# Minibinder substitutions against a Micromonosporaceae MarR-family regulator

The target is a DNA-binding transcriptional regulator of the MarR family, from Micromonosporaceae.

Target sequence: MEGTETAERARLRRDLVDLLNTYSSEAQHIGHAFANQHRLHATDMHALLAVMHAERRGEPLTPGRLGEAIGLTSGATTALIDRLERGGHLRRSRESADRRVVHLRYADAGMALALAFFTPLAPRTDEVMAQFGVDELHTIEKFLQGMIGALTAYRDELRQS

Starting binder: SPFFGKSAKEMFLSNLKDKKVEYYYDINNNPDFSESDLDAFKARALDFFEDNKGYLTEDEAEEVEDKIYEVYDELYAEFDKVKSR

Computed backbone of the complex, before any changes:
Amino acid sequence: MEGTETAERARLRRDLVDLLNTYSSEAQHIGHAFANQHRLHATDMHALLAVMHAERRGEPLTPGRLGEAIGLTSGATTALIDRLERGGHLRRSRESADRRVVHLRYADAGMALALAFFTPLAPRTDEVMAQFGVDELHTIEKFLQGMIGALTAYRDELRQS
Amino acid sequence: SPFFGKSAKEMFLSNLKDKKVEYYYDINNNPDFSESDLDAFKARALDFFEDNKGYLTEDEAEEVEDKIYEVYDELYAEFDKVKSR
Repeated sequence: MEGTETAERARLRRDLVDLLNTYSSEAQHIGHAFANQHRLHATDMHALLAVMHAERRGEPLTPGRLGEAIGLTSGATTALIDRLERGGHLRRSRESADRRVVHLRYADAGMALALAFFTPLAPRTDEVMAQFGVDELHTIEKFLQGMIGALTAYRDELRQS
Repeated sequence: SPFFGKSAKEMFLSNLKDKKVEYYYDINNNPDFSESDLDAFKARALDFFEDNKGYLTEDEAEEVEDKIYEVYDELYAEFDKVKSR
């Protein structure tokens, strides 16, 4: 009994990790396809989504934090921000009491692009989530939060190289 | 995941909140800020809303449009206060 439960736990651990990797790959493929359709680099789309997500949390990104979030050097991050600003997708905003602090916000073209991306996707994912009860969704939330935390901690360690 | 659960209405409202913060800062820190900058904000926000309201239900569109005017009114009040200092 105990050995059987240990083997099943090992299988579930492997299968859940494999599913998270597949999910991440599918999300990246969708982002690449959408970016290509709108003549953007894949990292441009990631940056726009990161800015939107940060703003929703009330934690607007600085250029440095954006670079960390998408895995770019400071020079590559600056070039990306400049390119997106010229295209009307992002804007630099000075909204802090510390005038040296610059925050990144999405501009009108970036907002229009995000609407085009998320609006068709949302009903597909809502249909999946509707198959689960609230207690099940809470368990899934806890699992995902834990896995994201583990990856974030590891990423922070790698940056201290 | 950053891809799930985000509604079009939430995106519109979050964008307006960000712009309010930026304009509030600019009103208080830019001596060249003018009433025409507020008029441009409202015109641009309404144009963007009209171009993209197809992503919203009728009730959601009304809420977003009301929010645009609310933000404009709040910024105008702050502008008037700063101008009278």

All structures and binding effects described here come from computation, not from measurement.

## N15I

The starting binder is the initial reference. Its N15, in helix 1, rests against target Y106 and M111. If N15I were made, binding would probably be compromised. The mutant has no reliable modelled pose, so its contacts cannot be read. The site may suit a small polar amide better than a branched hydrocarbon.

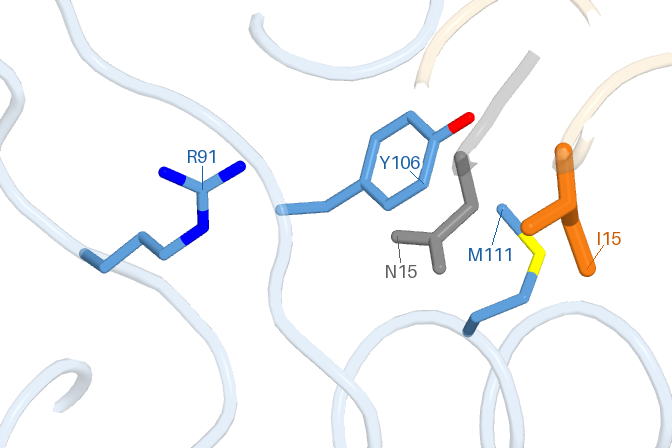
N15I beside target R91, Y106 and M111, with the old side chain gray, the new one orange and target residues blue. The close-ups each come from a single predicted structure, whose polar contacts are dashed; the text follows the consensus of the predictions, so the two can differ.

## V21L

Binder V21, also in helix 1, only grazes target E95. On the modelling, V21L is a non-event for binding. Leucine is one carbon larger but makes the same marginal contact, which may be why nothing changes. The substitution is not kept.

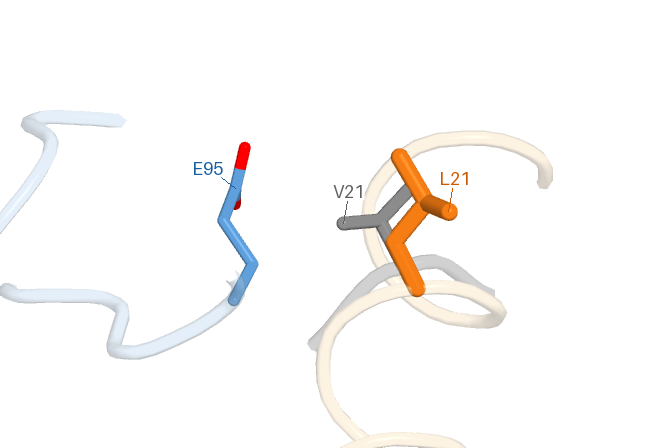
V21L next to target E95.

## F4I

F4, in the binder's N-terminal loop, lies against target Y23 and T125. Checked in silico, F4I looks like a wash. The isoleucine meets target M129 instead, apparently trading one nonpolar contact for another, and the reference is unchanged.

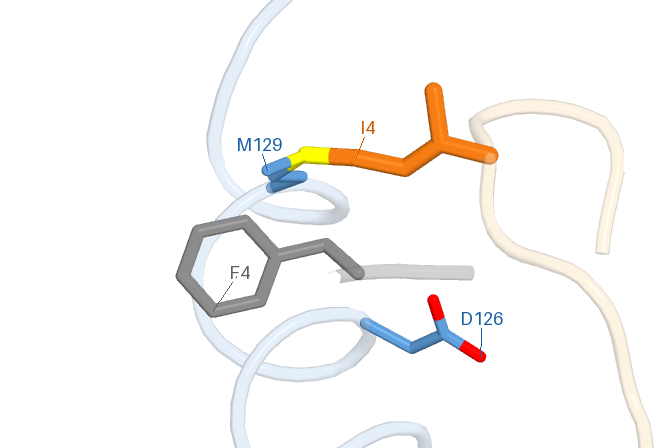
F4I near target D126 and M129, with the old binder overlaid on the new pose.

## S14R

Binder S14, in helix 1, makes only slight contact with target E55. Following S14R, the binder is predicted to bind about as strongly as before. The arginine hydrogen-bonds to the backbone of E55 without forming a salt bridge, and binder Y25 gains a hydrogen bond to the backbone of target S96. Such bonds may do little more than replace bonds to water. S14 stays.

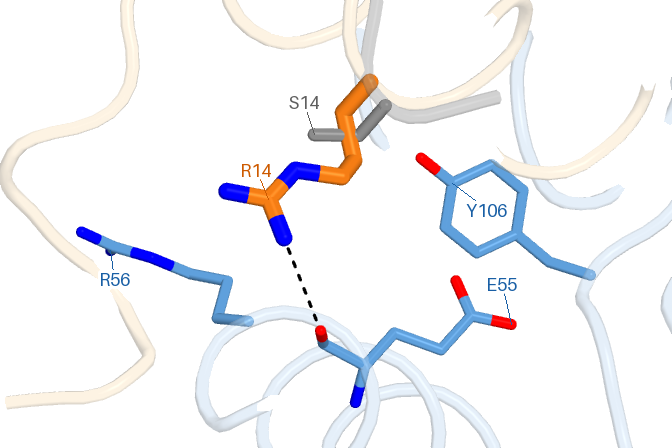
S14R with target E55, R56 and Y106.

## F4Y

This substitution adds a hydroxyl to the binder ring that contacts target Y23 and T125. With F4Y in place, the binder plausibly binds much the same in the model. Y4 settles on target F118, binder F3 leaves target A27 and gains M129, and binder P2 loses target H53. The loop seems able to rearrange at little cost or benefit. The mutant is set aside.

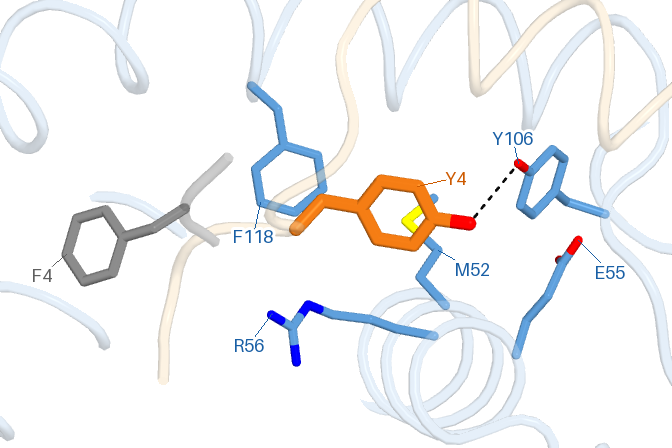
F4Y among target M52, E55, R56, Y106 and F118, with the old binder superimposed on the new pose.

## K19Y

Binder K19, in helix 1, lies along target R91 and forms a salt bridge with target D108. The computed verdict on K19Y is beneficial. Y19 keeps the packing against R91 and hydrogen-bonds to both R91 and D108, while binder R44 picks up a salt bridge to D108. A tyrosine hydroxyl can both donate and accept, and the ring puts no positive charge beside the arginine, which probably suits this mixed site. The mutant becomes the reference.

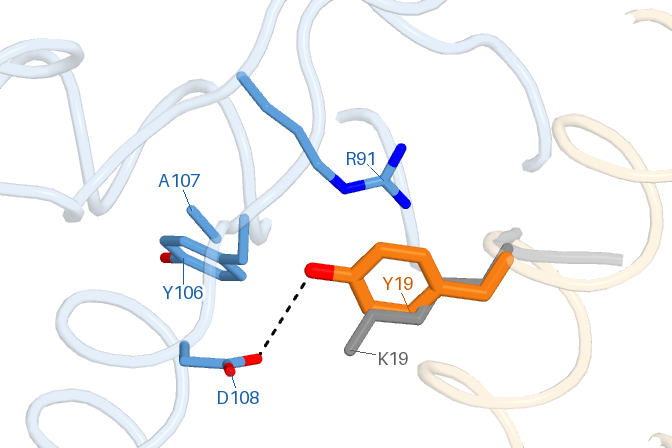
K19Y with target R91, Y106, A107 and D108.

## Y19D

Binder Y19 now links target R91 and D108. If Y19D were made, predicted binding would suffer. D19 forms a salt bridge with R91, and binder F4 gains contact with target F118, but the ring's packing and the bond to D108 disappear. A short acid probably serves only one side of this site and may be repelled by D108. Y19 stays.

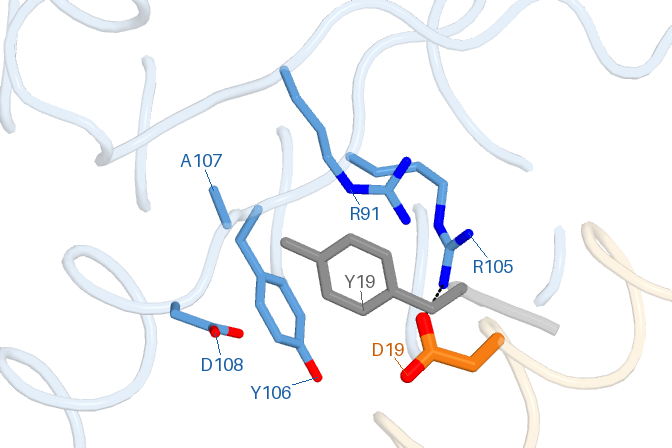
Y19D with target R91, R105, Y106, A107 and D108.

## F3R

In the reference, F3 of the binder's N-terminal loop touches target L49. By the prediction, F3R makes no real difference to binding. R3 finds no lasting partner, and binder Y19 loses its hydrogen bond to target D108. The contacts do not explain why these losses are tolerated. F3 is retained.

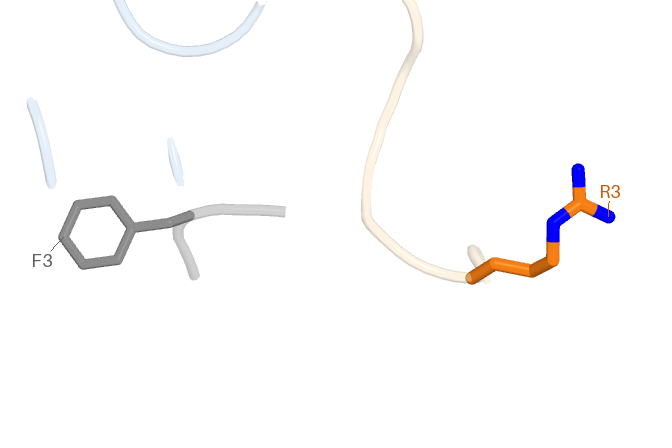
R3 replacing F3, with the old binder overlaid on the new pose and no target residue near enough to draw.

## R44T

Binder R44, in helix 2, packs against target D108 and forms a salt bridge with it. In silico, R44T looks like a downgrade. Threonine scarcely reaches D108, and the loss of both length and positive charge is the likely cause. The reference keeps R44.

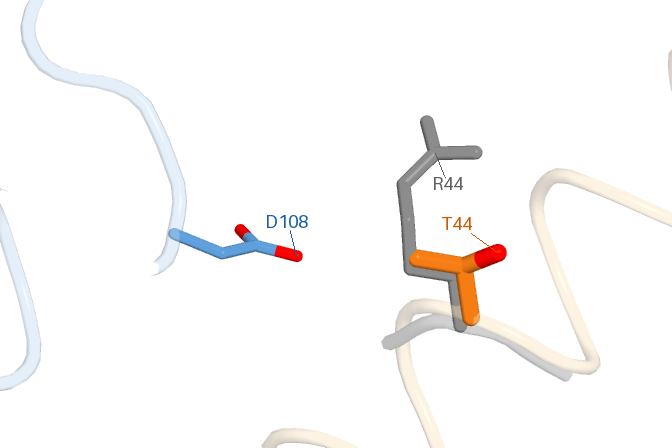
R44T opposite target D108.

## V21L on the K19Y background

In the current reference, binder V21 sits against target E95. Following V21L, the binder is predicted to bind more strongly. L21 has the same partner, so the contacts do not explain the gain, or why the substitution was neutral in the starting binder. Leucine's greater preference for helices might contribute, though that applies to both backgrounds. V21L is carried forward with K19Y.

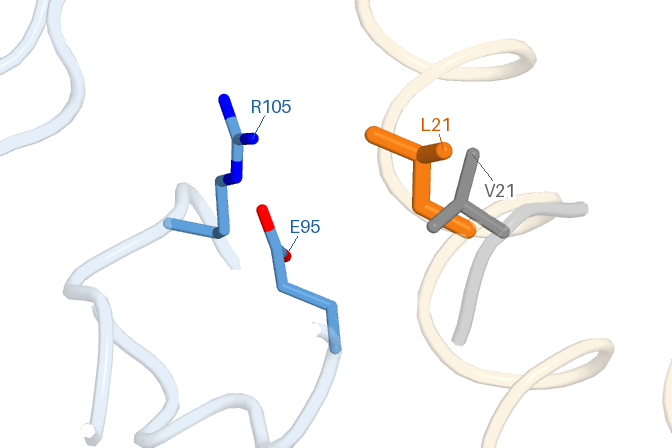
V21L with target E95 and R105.

## K6F

K6, in the binder's N-terminal loop, lies against target R56. With K6F in place, the modelled binder plausibly binds better. F6 keeps R56 and adds target M52. Elsewhere, binder F4 gains target T125 and binder N29 hydrogen-bonds to target R99, while binder F3 loses target F118 and the salt bridge from binder R44 to target D108 drops out. The ring probably helps by covering the methionine and removing a positive charge next to R56. This mutant is the new reference.

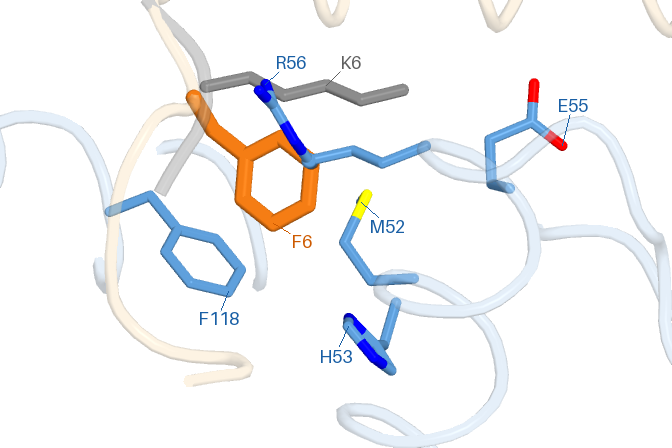
K6F among target M52, H53, E55, R56 and F118.

## F4Y on the K6F/K19Y/V21L background

Binder F4 now contacts target Y23, L121 and T125. The computed verdict on F4Y is inconsequential. Y4 gives up those partners and only brushes target F118. As before, the loop may simply adapt, although the contacts alone do not account for the unchanged result. The substitution is not kept.

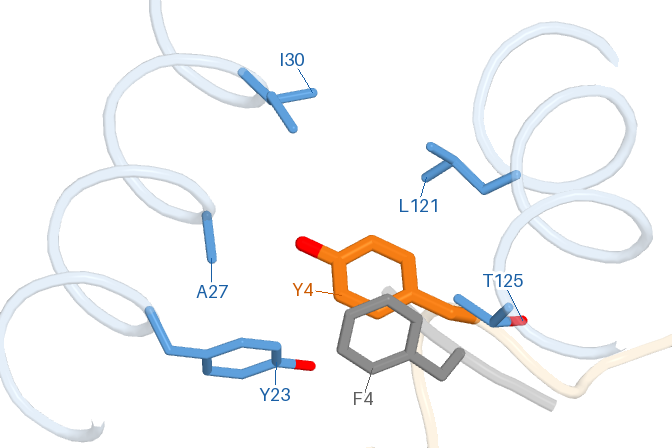
F4Y with target Y23, A27, I30, L121 and T125.

## E22W

Binder E22, in helix 1, forms a salt bridge with target R91 and touches target S93, both on a strand. If E22W were made, binding would be expected to fall sharply. W22 retains S93 but cannot form the salt bridge. Farther away, binder F6 trades target R56 for L115 and T119, binder M11 loses target F118, and binder F12 gains target M111. Replacing a charge partner with a bulky ring at a polar site is the likely problem. E22 stays.

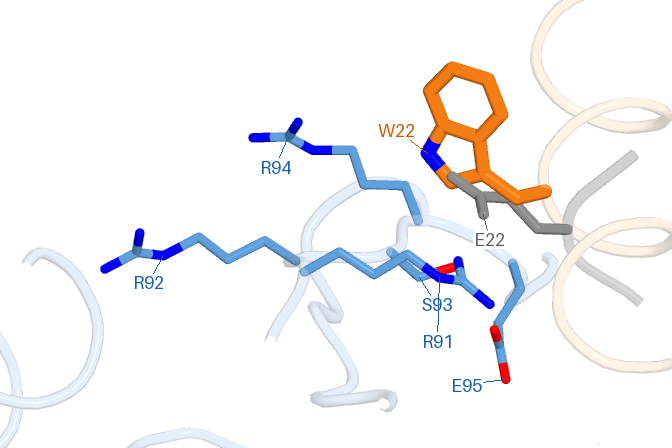
E22W along target R91, R92, S93, R94 and E95.

## M11Y

Binder M11, in helix 1, nestles among target M52, A114, L115 and F118. The modelling reads M11Y as a loss for binding. Y11 keeps the first three but exchanges F118 for M111. Binder F6 moves from target M52 and R56 to L115 and T119, binder F4 gains target M129, and binder Y19 loses its bond to target D108. A flexible methionine probably fits this hydrophobic patch better than a rigid ring with a polar tip. The reference is unchanged.

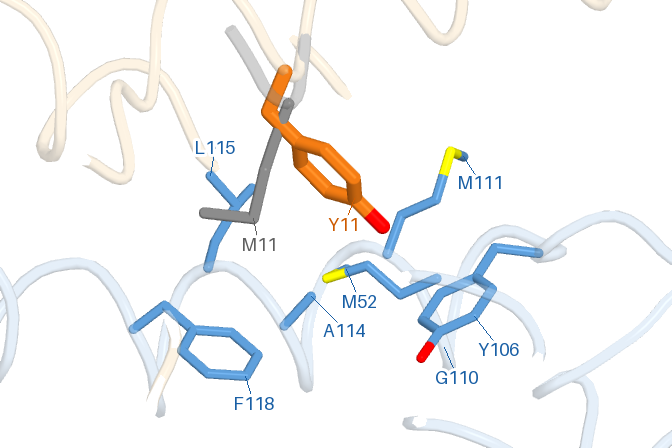
M11Y surrounded by target M52, Y106, G110, M111, A114, L115 and F118.

## F4I on the K6F/K19Y/V21L background

Binder F4 still lies against target Y23, L121 and T125. Checked in silico, F4I looks like an upgrade. I4 occupies a different site, formed by target M52, H53, R56 and F118, and binder P2 gains target A27, I30 and F117. The smaller side chain seems to let the loop seat more fully. The same substitution was neutral in the starting binder, so the benefit appears to depend on the intervening changes, perhaps nearby F6, though no mutant isolates this. The mutant becomes the reference.

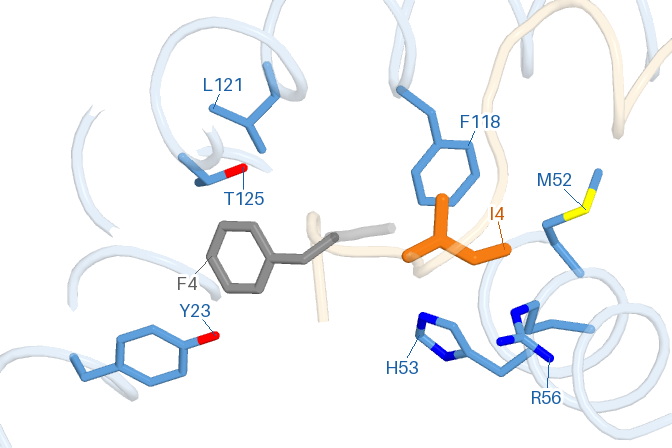
F4I with target Y23, M52, H53, R56, F118, L121 and T125.

## D18F

Binder D18, in helix 1, packs against target R105 and forms a salt bridge with it, but also sits near the like charge of target E55. Following D18F, the binder is predicted to bind far more weakly. F18 touches both residues, and binder Y19 gains a hydrogen bond to target R91. The N-terminal loop loosens, with binder S1 and I4 losing target H53 and binder P2 losing target I30. The salt bridge is probably worth much more than relief from the repulsion, so D18 stays.

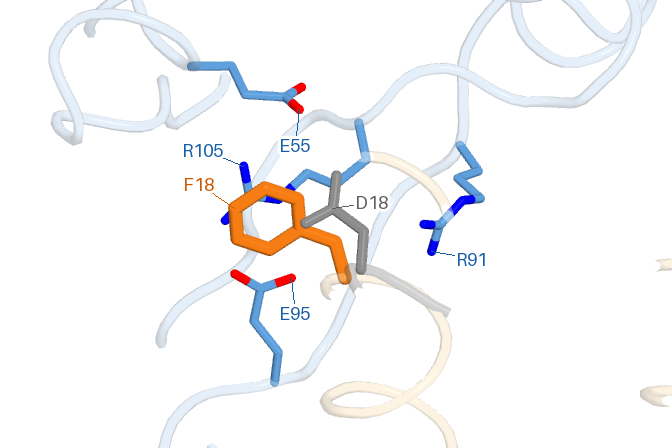
D18F with target E55, R91, E95 and R105.

## L21F

Binder L21 rests on E95, in a target loop. With L21F in place, the model suggests much worse binding. F21 hardly contacts E95. Binder Y19 gains a hydrogen bond to target R91, but binder S1 loses its backbone bond to target H53, and binder P2 leaves target A27 and I30. Since valine and leucine are both accommodated, the ring may be too bulky or rigid, though the local contacts hardly explain so large a drop. L21 is retained.

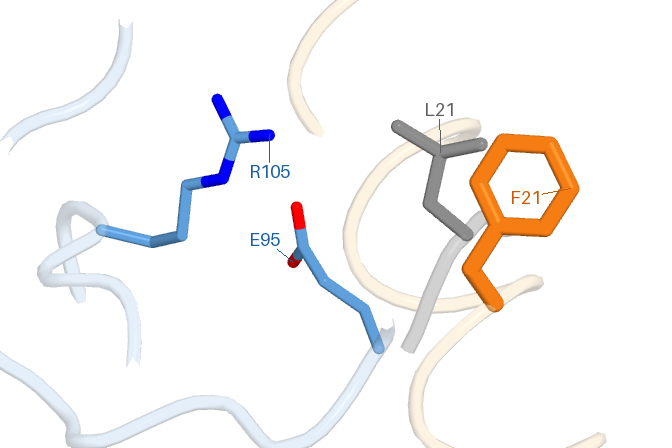
L21F beside target E95 and R105.

## F6H

Binder F6 covers target M52 and R56. The computed verdict on F6H is detrimental. H6 holds only R56, as lysine did. The loop also shifts: binder S1 loses its bond to target H53, binder P2 moves from target A27 and I30 to H53, and binder F3 takes up target A27 and F117. Of the three side chains tried here, only phenylalanine engages M52, which suggests that hydrophobic surface matters more than merely having a ring. F6 stays.

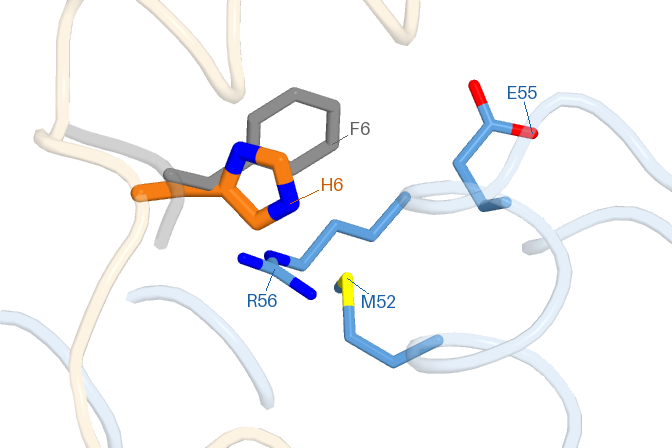
F6H with target M52, E55 and R56.

## Final design

The best design overall is F4I/K6F/K19Y/V21L. It is predicted to bind far better than the starting binder, and its interface is modelled with confidence.

Final binder: SPFIGFSAKEMFLSNLKDYKLEYYYDINNNPDFSESDLDAFKARALDFFEDNKGYLTEDEAEEVEDKIYEVYDELYAEFDKVKSR

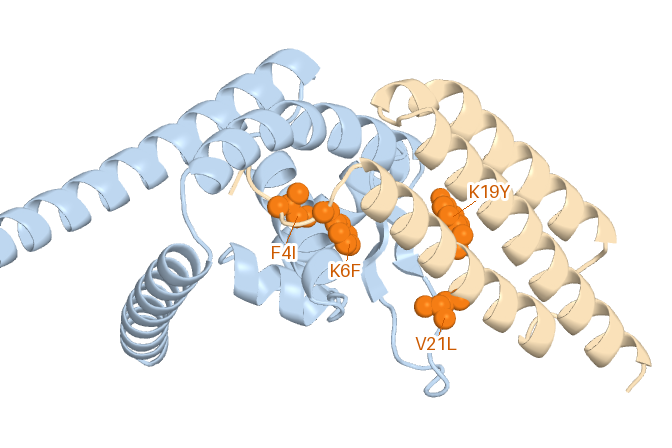
The final complex, with the target pale blue, the binder pale orange and the side chains that differ from the start as orange spheres.

## What the predictions favor against this target

The predictions favor nonpolar side chains over the target's helical surface. Binder M11 fits against target M111, A114, L115 and F118, where a flexible side chain does better than tyrosine. Binder F12, F48, N52 and Y55 also converge on target L115, although none was varied. In the N-terminal loop, a hydrophobic ring at position 6 covers target M52 and R56, and a compact isoleucine at position 4 joins it once the other substitutions are present.

The target's charged residues call for matched partners. The models favor acids at binder positions 18 and 22, facing target R105 and R91, and a long basic side chain at position 44, facing target D108. Position 19 does best with tyrosine, which can reach both R91 and D108. Position 21 prefers a mid-sized aliphatic side chain against target E95, and position 15 is better left as asparagine than changed to isoleucine.

The changes to avoid are large aromatics at binder positions 18, 21 and 22, which cause the steepest predicted losses, along with shorter side chains at 19 and 44 and polar rings at 6 and 11. Arginine at position 3 or 14 and tyrosine at 4 bring no predicted benefit. A neutral result can depend on its background, as both V21L and F4I show, so such substitutions are worth revisiting after the binder has changed.